Biochemist: Which surface does this minibinder cover on its target, a TfoX N-terminal domain-containing protein?

The target sequence is: MLDSDAMARGREIFDPIAERQCALTGVDMGRMFGTEGLRIREKVFAFVVHNGSLVVKLPERRIGEIVDEGIAGPMIMRGRPLREWAEVPLDAGSDQWQSLIDEARAFVDEITP

The starting binder is: SPDFVETLKRYLEELEALVKKEGKYSKSMISNFLYGKMVKDYGSEPGITQKIINITLEFFVDFAMQYIKEVAEELAAQ

Folding the sequences together gives this model.
């Protein structure tokens, strides 16, 4: 599968969720390099990457839980896991994506002064 | 237009080298480095606005802070 096809499939799941999120106070979408990110009070909390996965910011403990459940992995950069970013595959499905995006919004809102 | 993940990987490689050379880091140091790189590389790129750079920067700094913390911990364990 080409990366552009995978991103398009990820966006098909993400975009309806993002539209509903943007109806919430303080939530918008921001253009960034190669993608668009959901923001709460101008802090990005969720976006889709080229392989069609969802990337969300969550507390380290919560990432450990969803990794143990087998529904996500930590975001890996240059072989190193990030402690507060998770990568959620397409096959987790739209209900799971919606739930994790809601959690990410709440977390980033809580930690944003 | 630049790809988020590939651009960040390039910048993290360079940032890691800078942190190792300096022997210290801060959010301000990381932010200034990343901003300078993005402006130099893409500041004149058609379709790349200052707003796109600023939103991307906020994100890159978060990733970079977490990444460099891992690097620093590895160095301290050596």
């Amino acid at each position: 599968m080409l990366d552009s096809d995978a991103m398009a499939r990820g966006r098909e799941i993400f975009d309806p969720i993002a539209e509903r999120q943007c109806a919430l106070t303080g939530v918008d979408m921001g253009r960034m390099f190669g993608t668009e990110g959901l923001r709460i009070r101008e802090k990005v909390f969720a976006f889709v990457v080229h392989n069609g996965s969802l990337v969300v910011k969550l507390p380290e403990r919560r990432i450990g839980e969803i990794v143990d459940e087998g529904i996500a992995g930590p975001m890996i950069m240059r072989g190193r896991p990030l402690r507060e970013w998770a990568e959620v595959p397409l096959d987790a499905g739209s209900d799971q994506w919606q739930s994790l995006i809601d959690e990410a919004r709440a977390f980033v809102d809580e930690i944003t002064p | 237009s630049p790809d988020f993940v590939e651009t960040l990987k390039r910048y993290l490689e360079e940032l890691e080298a800078l942190v190792k050379k300096e022997g210290k880091y801060s959010k301000s140091m990381i932010s200034n480095f990343l901003y300078g790189k993005m402006v130099k590389d893409y500041g004149s790129e058609p379709g790349i606005t200052q707003k796109i750079i600023n939103i991307t920067l906020e994100f890159f700094v978060d990733f970079a802070m977490q990444y460099i913390k891992e690097v620093a911990e590895e160095l301290a364990a050596q």

Structural biologist: It covers a sheet bearing the target's M32, F47 and W85, along with the loop holding F33 and an arginine-rich loop from M75 to E84. The binder's first and third helices supply most of the contact. All the structures and binding outcomes here are computed, with no experiment behind them.

Biochemist: Call the best design so far the incumbent, with each mutation made on it. What's the likely effect of Y67→M?

Structural biologist: A predicted loss in binding. On the binder's third helix, Y67 lies against the target's M77, R78 and R80 and hydrogen-bonds to both arginines. Methionine keeps those neighbours and reaches target L82, but loses the hydrogen bonds, while binder E16 loses its salt bridge to target R80. The polar contacts probably matter.

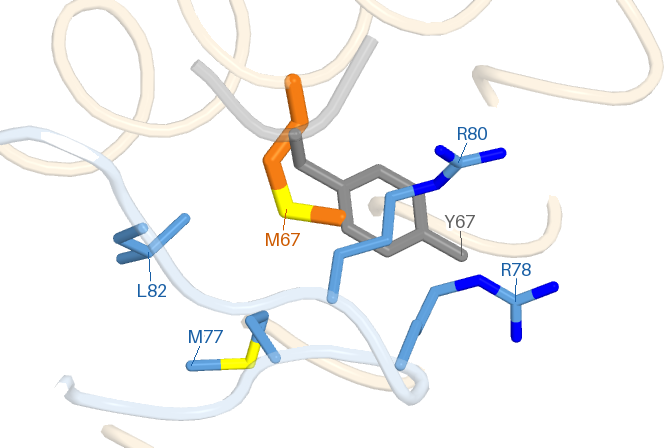
Y67→M, with the old side chain gray, the new one orange, and target M77, R78, R80 and L82 blue. Dashes in these pictures mark polar contacts in a single prediction; the description keeps to bonds found in a majority of the models.

Biochemist: Does E70→L give the target a stronger partner than the incumbent?

Structural biologist: Yes, a stronger one is predicted. Further along that helix, the glutamate forms a salt bridge with target R83, whereas leucine rests against target R80 and L82. A nonpolar group suits leucine and the carbon stem of arginine, though this comparison alone cannot separate gaining leucine from shedding glutamate. E70→L is carried forward.

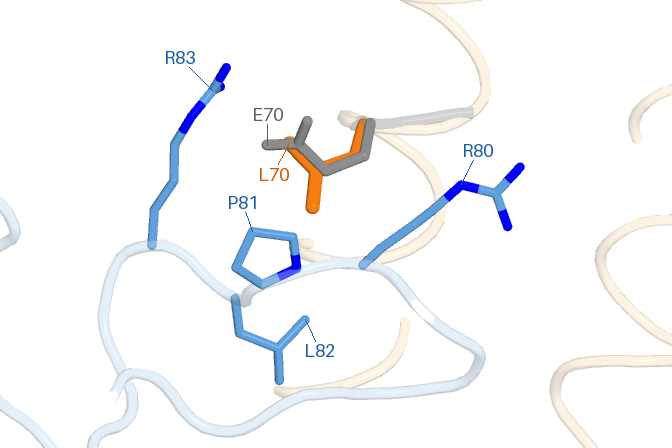
E70→L beside target R80, P81, L82 and R83.

Biochemist: My colleague thinks the D3→N variant binds more poorly than the incumbent. Is that true?

Structural biologist: No, predicted binding is comparable. D3, in the binder's opening loop, only grazes target H50. The neutral asparagine settles against that histidine, to no evident benefit.

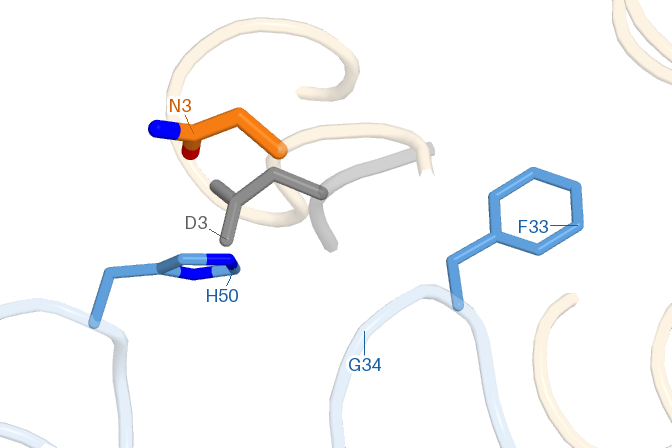
D3→N with target F33, G34 and H50.

Biochemist: What should I expect from D3→F?

Structural biologist: No real change is predicted. Like the aspartate, the ring only brushes target H50. Nearby, binder F4 gains contact with target F33 as binder T7 loses it.

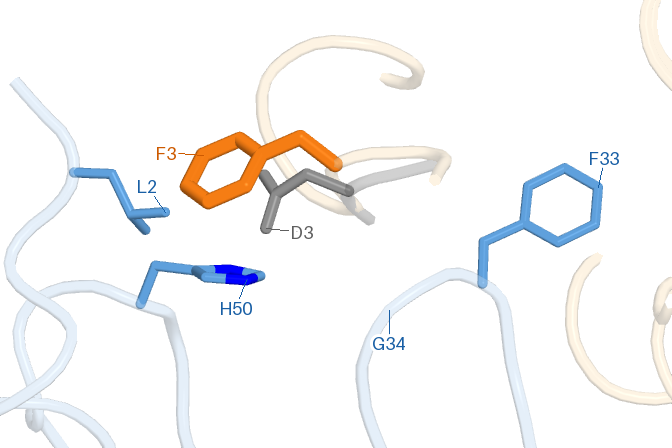
D3→F with target L2, F33, G34 and H50.

Biochemist: Would V71→S make a stronger partner?

Structural biologist: No, an equivalent one in the model. This third-helix valine leans on target R80, which the smaller serine hardly reaches. Elsewhere, binder F4 and K9 gain contacts while others disappear, including the salt bridge from binder E16 to target R78, so the shifts may offset each other.

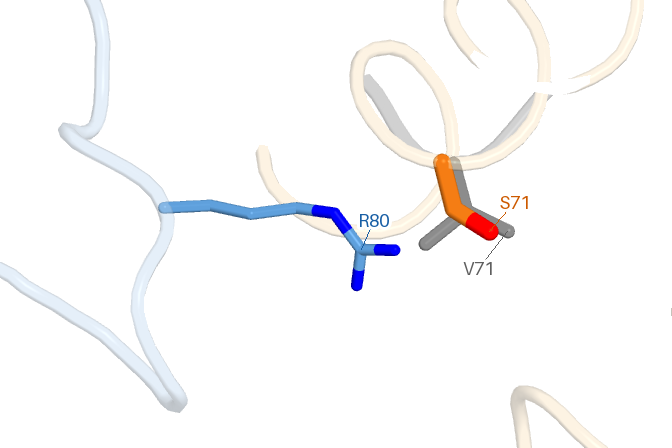
V71→S next to target R80.

Biochemist: Is my colleague right that L70→V weakens binding?

Structural biologist: No, computed binding is about the same. The shorter valine stays against target R80 but lets go of target L82, which suggests that reaching L82 from here is dispensable.

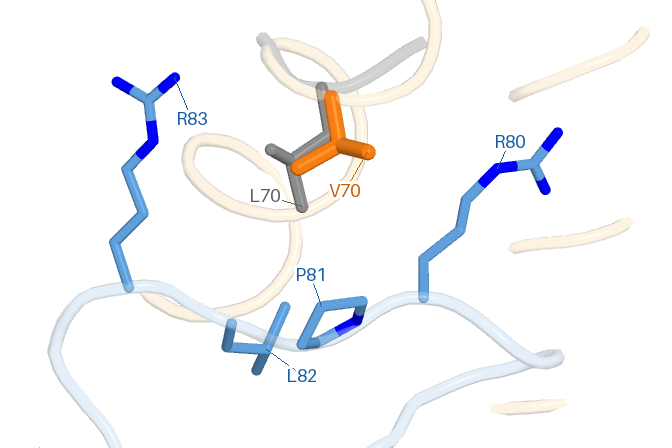
L70→V facing target R80, P81, L82 and R83.

Biochemist: What is F63→M likely to do?

Structural biologist: It brings a predicted gain in binding. Midway along the third helix, phenylalanine sits among the target's M75, M77, L82 and W85. Methionine exchanges M77 for target F47 and keeps the rest, so its flexible chain may fit this hydrophobic hollow better. Surrounding shifts could contribute too, including a new hydrogen bond from binder E58 to the backbone of target V44. F63→M joins E70→L in the incumbent.

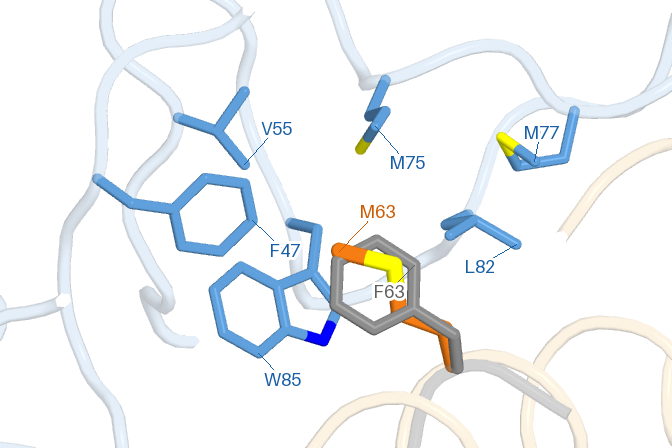
F63→M among target F47, V55, M75, M77, L82 and W85.

Biochemist: Does the target get a stronger partner with Y42→L?

Structural biologist: No, the prediction is an equivalent one. From the second helix, either side chain meets target F33. The binder's M38, I48 and I52 lose touch with that ring while its T7 gains contact, so the packing there seems able to rearrange.

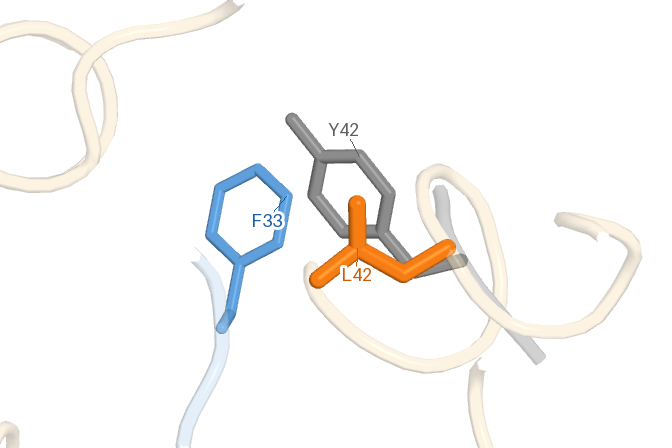
Y42→L beside target F33.

Biochemist: My colleague expects poorer binding from I52→T. Do you agree?

Structural biologist: No, modelled binding is comparable. Early in the third helix, isoleucine lies against target R31, M32 and F33. Threonine is smaller and more polar, but similarly branched, and reaches the same residues.

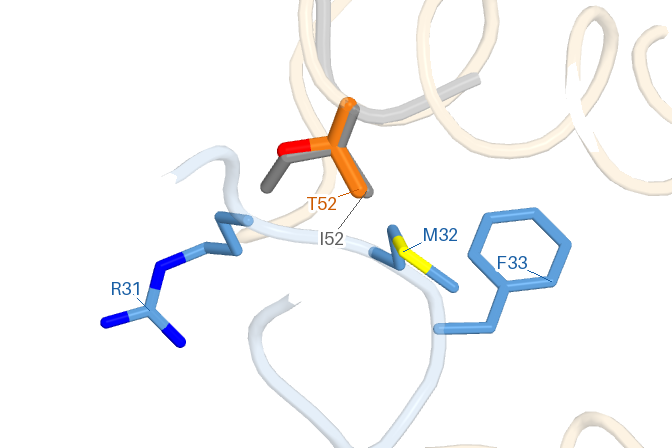
I52→T with target R31, M32 and F33.

Biochemist: What's the likely effect of L70→G?

Structural biologist: No real change is expected. In this incumbent, leucine touches target R80 and R83, while glycine scarcely meets R80. Other contacts shift as well, but tolerating the loss of the whole side chain suggests that the earlier gain owes more to removing glutamate than to leucine's packing.

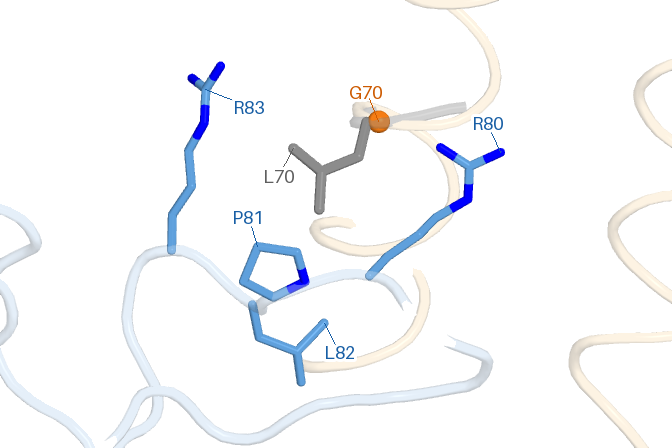
L70→G near target R80, P81, L82 and R83.

Biochemist: Is the D3→I variant a stronger partner than the incumbent?

Structural biologist: No, it is predicted to be equivalent. In the current incumbent, the aspartate hydrogen-bonds to target H50. Isoleucine gives up that bond, stays against the histidine and adds nonpolar contact with target L2, apparently an even trade.

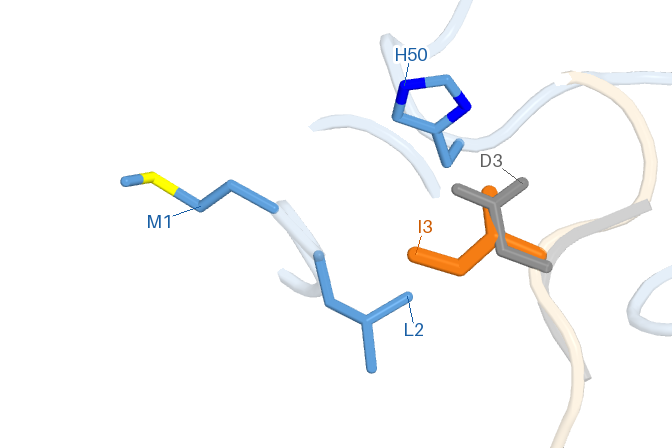
D3→I with target M1, L2 and H50.

Biochemist: Does K9→D bind more poorly, as my colleague suspects?

Structural biologist: No, the two are comparable in the prediction. The first-helix lysine rests on target M77, whereas aspartate forms a salt bridge with target R78. The charge suits this basic loop, but may only make up for the lost packing.

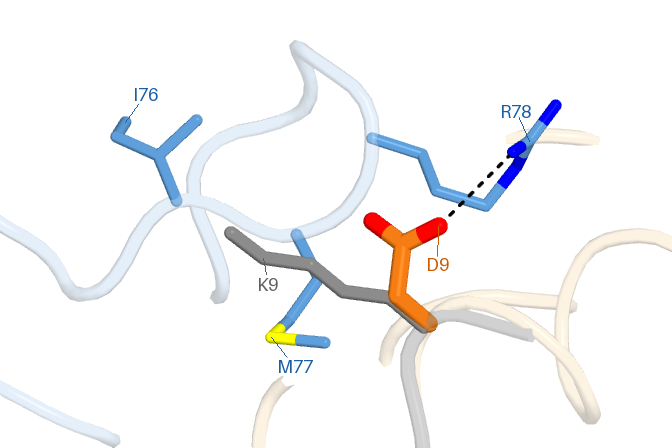
K9→D alongside target I76, M77 and R78.

Biochemist: How is V5→I likely to affect binding?

Structural biologist: Hardly at all, by the prediction. Near the start of the first helix, valine contacts target V49. The longer isoleucine also reaches target M75, without a discernible advantage.

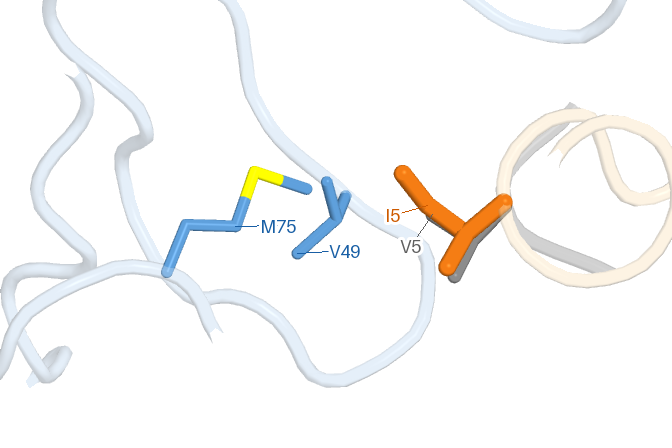
V5→I with target V49 and M75.

Biochemist: Would L70→Q give the target a stronger partner?

Structural biologist: No, an equivalent one is expected. Glutamine keeps leucine's contact with target R80 and drops target R83. It resembles glutamate without the charge, hinting that negative charge is the liability here. The contacts don't explain why, given glutamate's salt bridge.

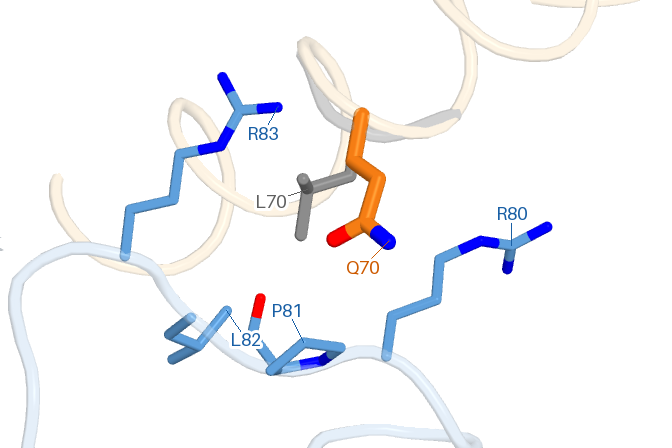
L70→Q beside target R80, P81, L82 and R83.

Biochemist: My colleague takes P2→K for a weaker binder. Is it?

Structural biologist: No, computed binding is similar. In the binder's opening loop, proline sits against target F33 and shares a backbone hydrogen bond with target G34. Lysine finds no lasting contact, and binder V5 parts from target V49. Why these losses cost so little is unclear.

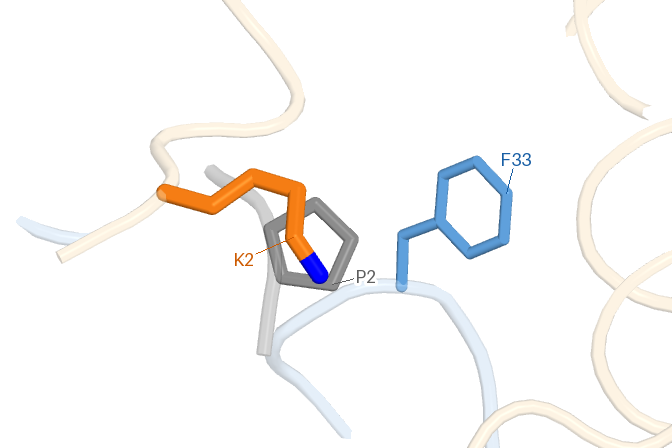
P2→K near target F33.

Biochemist: What would L70→I do?

Structural biologist: It makes no real difference to predicted binding. Isoleucine holds on to target R80 but not R83, and binder E74 stops leaning on target R80. That matches the tolerance for other uncharged residues here.

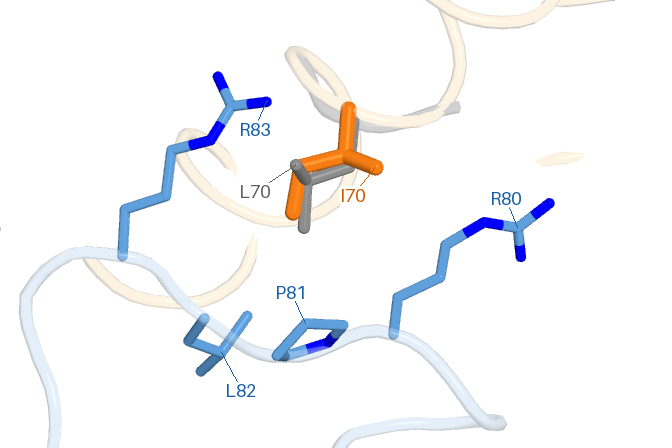
L70→I with target R80, P81, L82 and R83.

Biochemist: Does E13→W make a stronger partner?

Structural biologist: No, an equivalent one in the model. The first-helix glutamate lies along target R78 and pairs with its charge. Tryptophan keeps the contact without the salt bridge; aromatic rings can sit favorably against arginine, which may compensate.

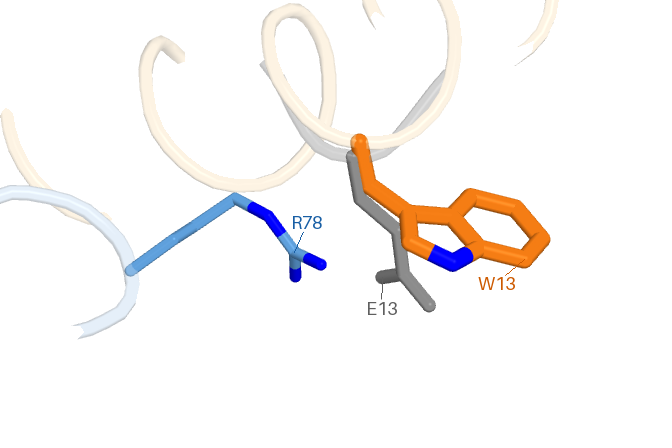
E13→W next to target R78.

Biochemist: Is it true, as my colleague thinks, that I55→W binds more poorly than the incumbent?

Structural biologist: No, it is predicted to bind more strongly. From the third helix, isoleucine touches the target's G30, M32 and R39. Tryptophan leaves M32 and spreads over the target's D28, M29, G30 and R39. Glycine leaves a strand's surface open, which plausibly suits a broad, flat ring. Binder F4 also gains a backbone hydrogen bond with target F33. I55→W is carried forward.

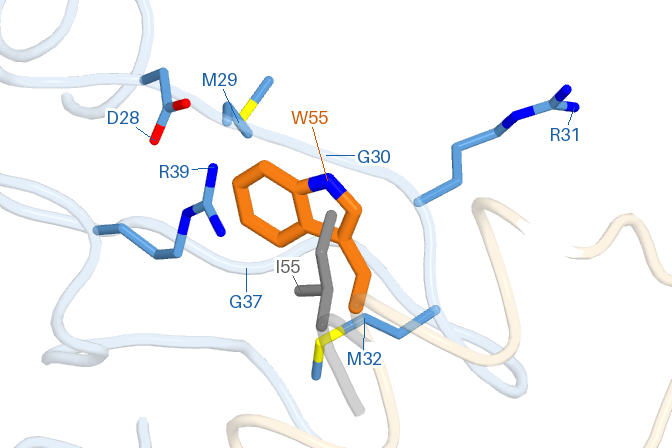
I55→W with target D28, M29, G30, R31, M32, G37 and R39.

Biochemist: What's the likely effect of E73→W?

Structural biologist: A loss in predicted binding, so E73 stays. Near the end of the third helix, this glutamate forms a salt bridge with target R83, while tryptophan finds no stable partner. Losing that pairing probably explains the drop, despite a new salt bridge between binder E58 and target K43.

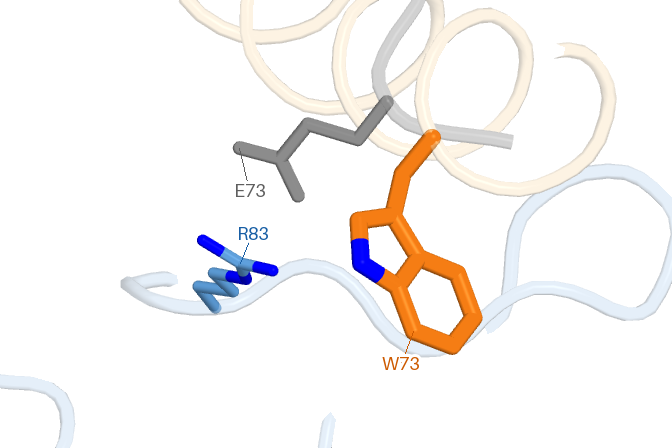
E73→W beside target R83.

Biochemist: Which design comes out best overall?

Structural biologist: The one combining E70→L, F63→M and I55→W. Its predicted binding is far better than the starting binder's, and its interface is modelled with confidence.

Its sequence is: SPDFVETLKRYLEELEALVKKEGKYSKSMISNFLYGKMVKDYGSEPGITQKIINWTLEFFVDMAMQYIKLVAEELAAQ

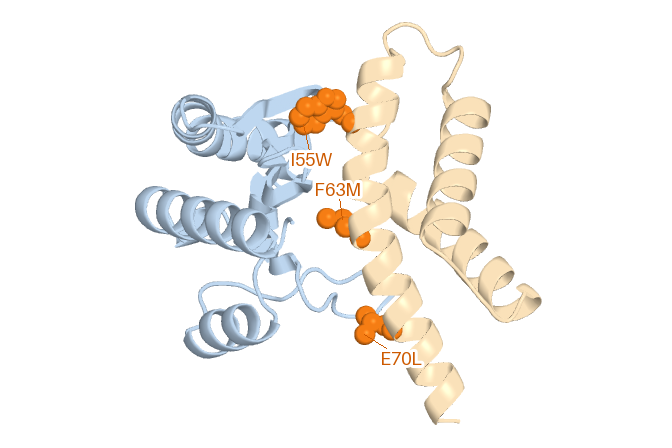
The final complex, with the target pale blue, the binder pale orange, and binder W55, M63 and L70 as orange spheres.

Biochemist: So what does this target want from a binder?

Structural biologist: The predictions favor a hydrophobic centre on the binder's third helix: a broad aromatic at 55 over target G30, and a flexible methionine at 63 among target F47, M75, L82 and W85. Binder F4 and F59 also cover the sheet, and binder D62 pairs with target K57, though no variant tests those positions.

Along the target's arginine-rich loop, they favor a binder tyrosine at 67, which both packs and hydrogen-bonds, a glutamate at 73 for target R83, and an uncharged residue at 70, where size matters little. Binder positions 2, 3, 5, 9, 13, 42, 52 and 71 tolerate the substitutions tried without a predicted gain.

The choices to avoid are methionine at 67, tryptophan at 73 and glutamate at 70. Even beside a basic loop, the predicted value of an acidic side chain depends on exactly where it sits.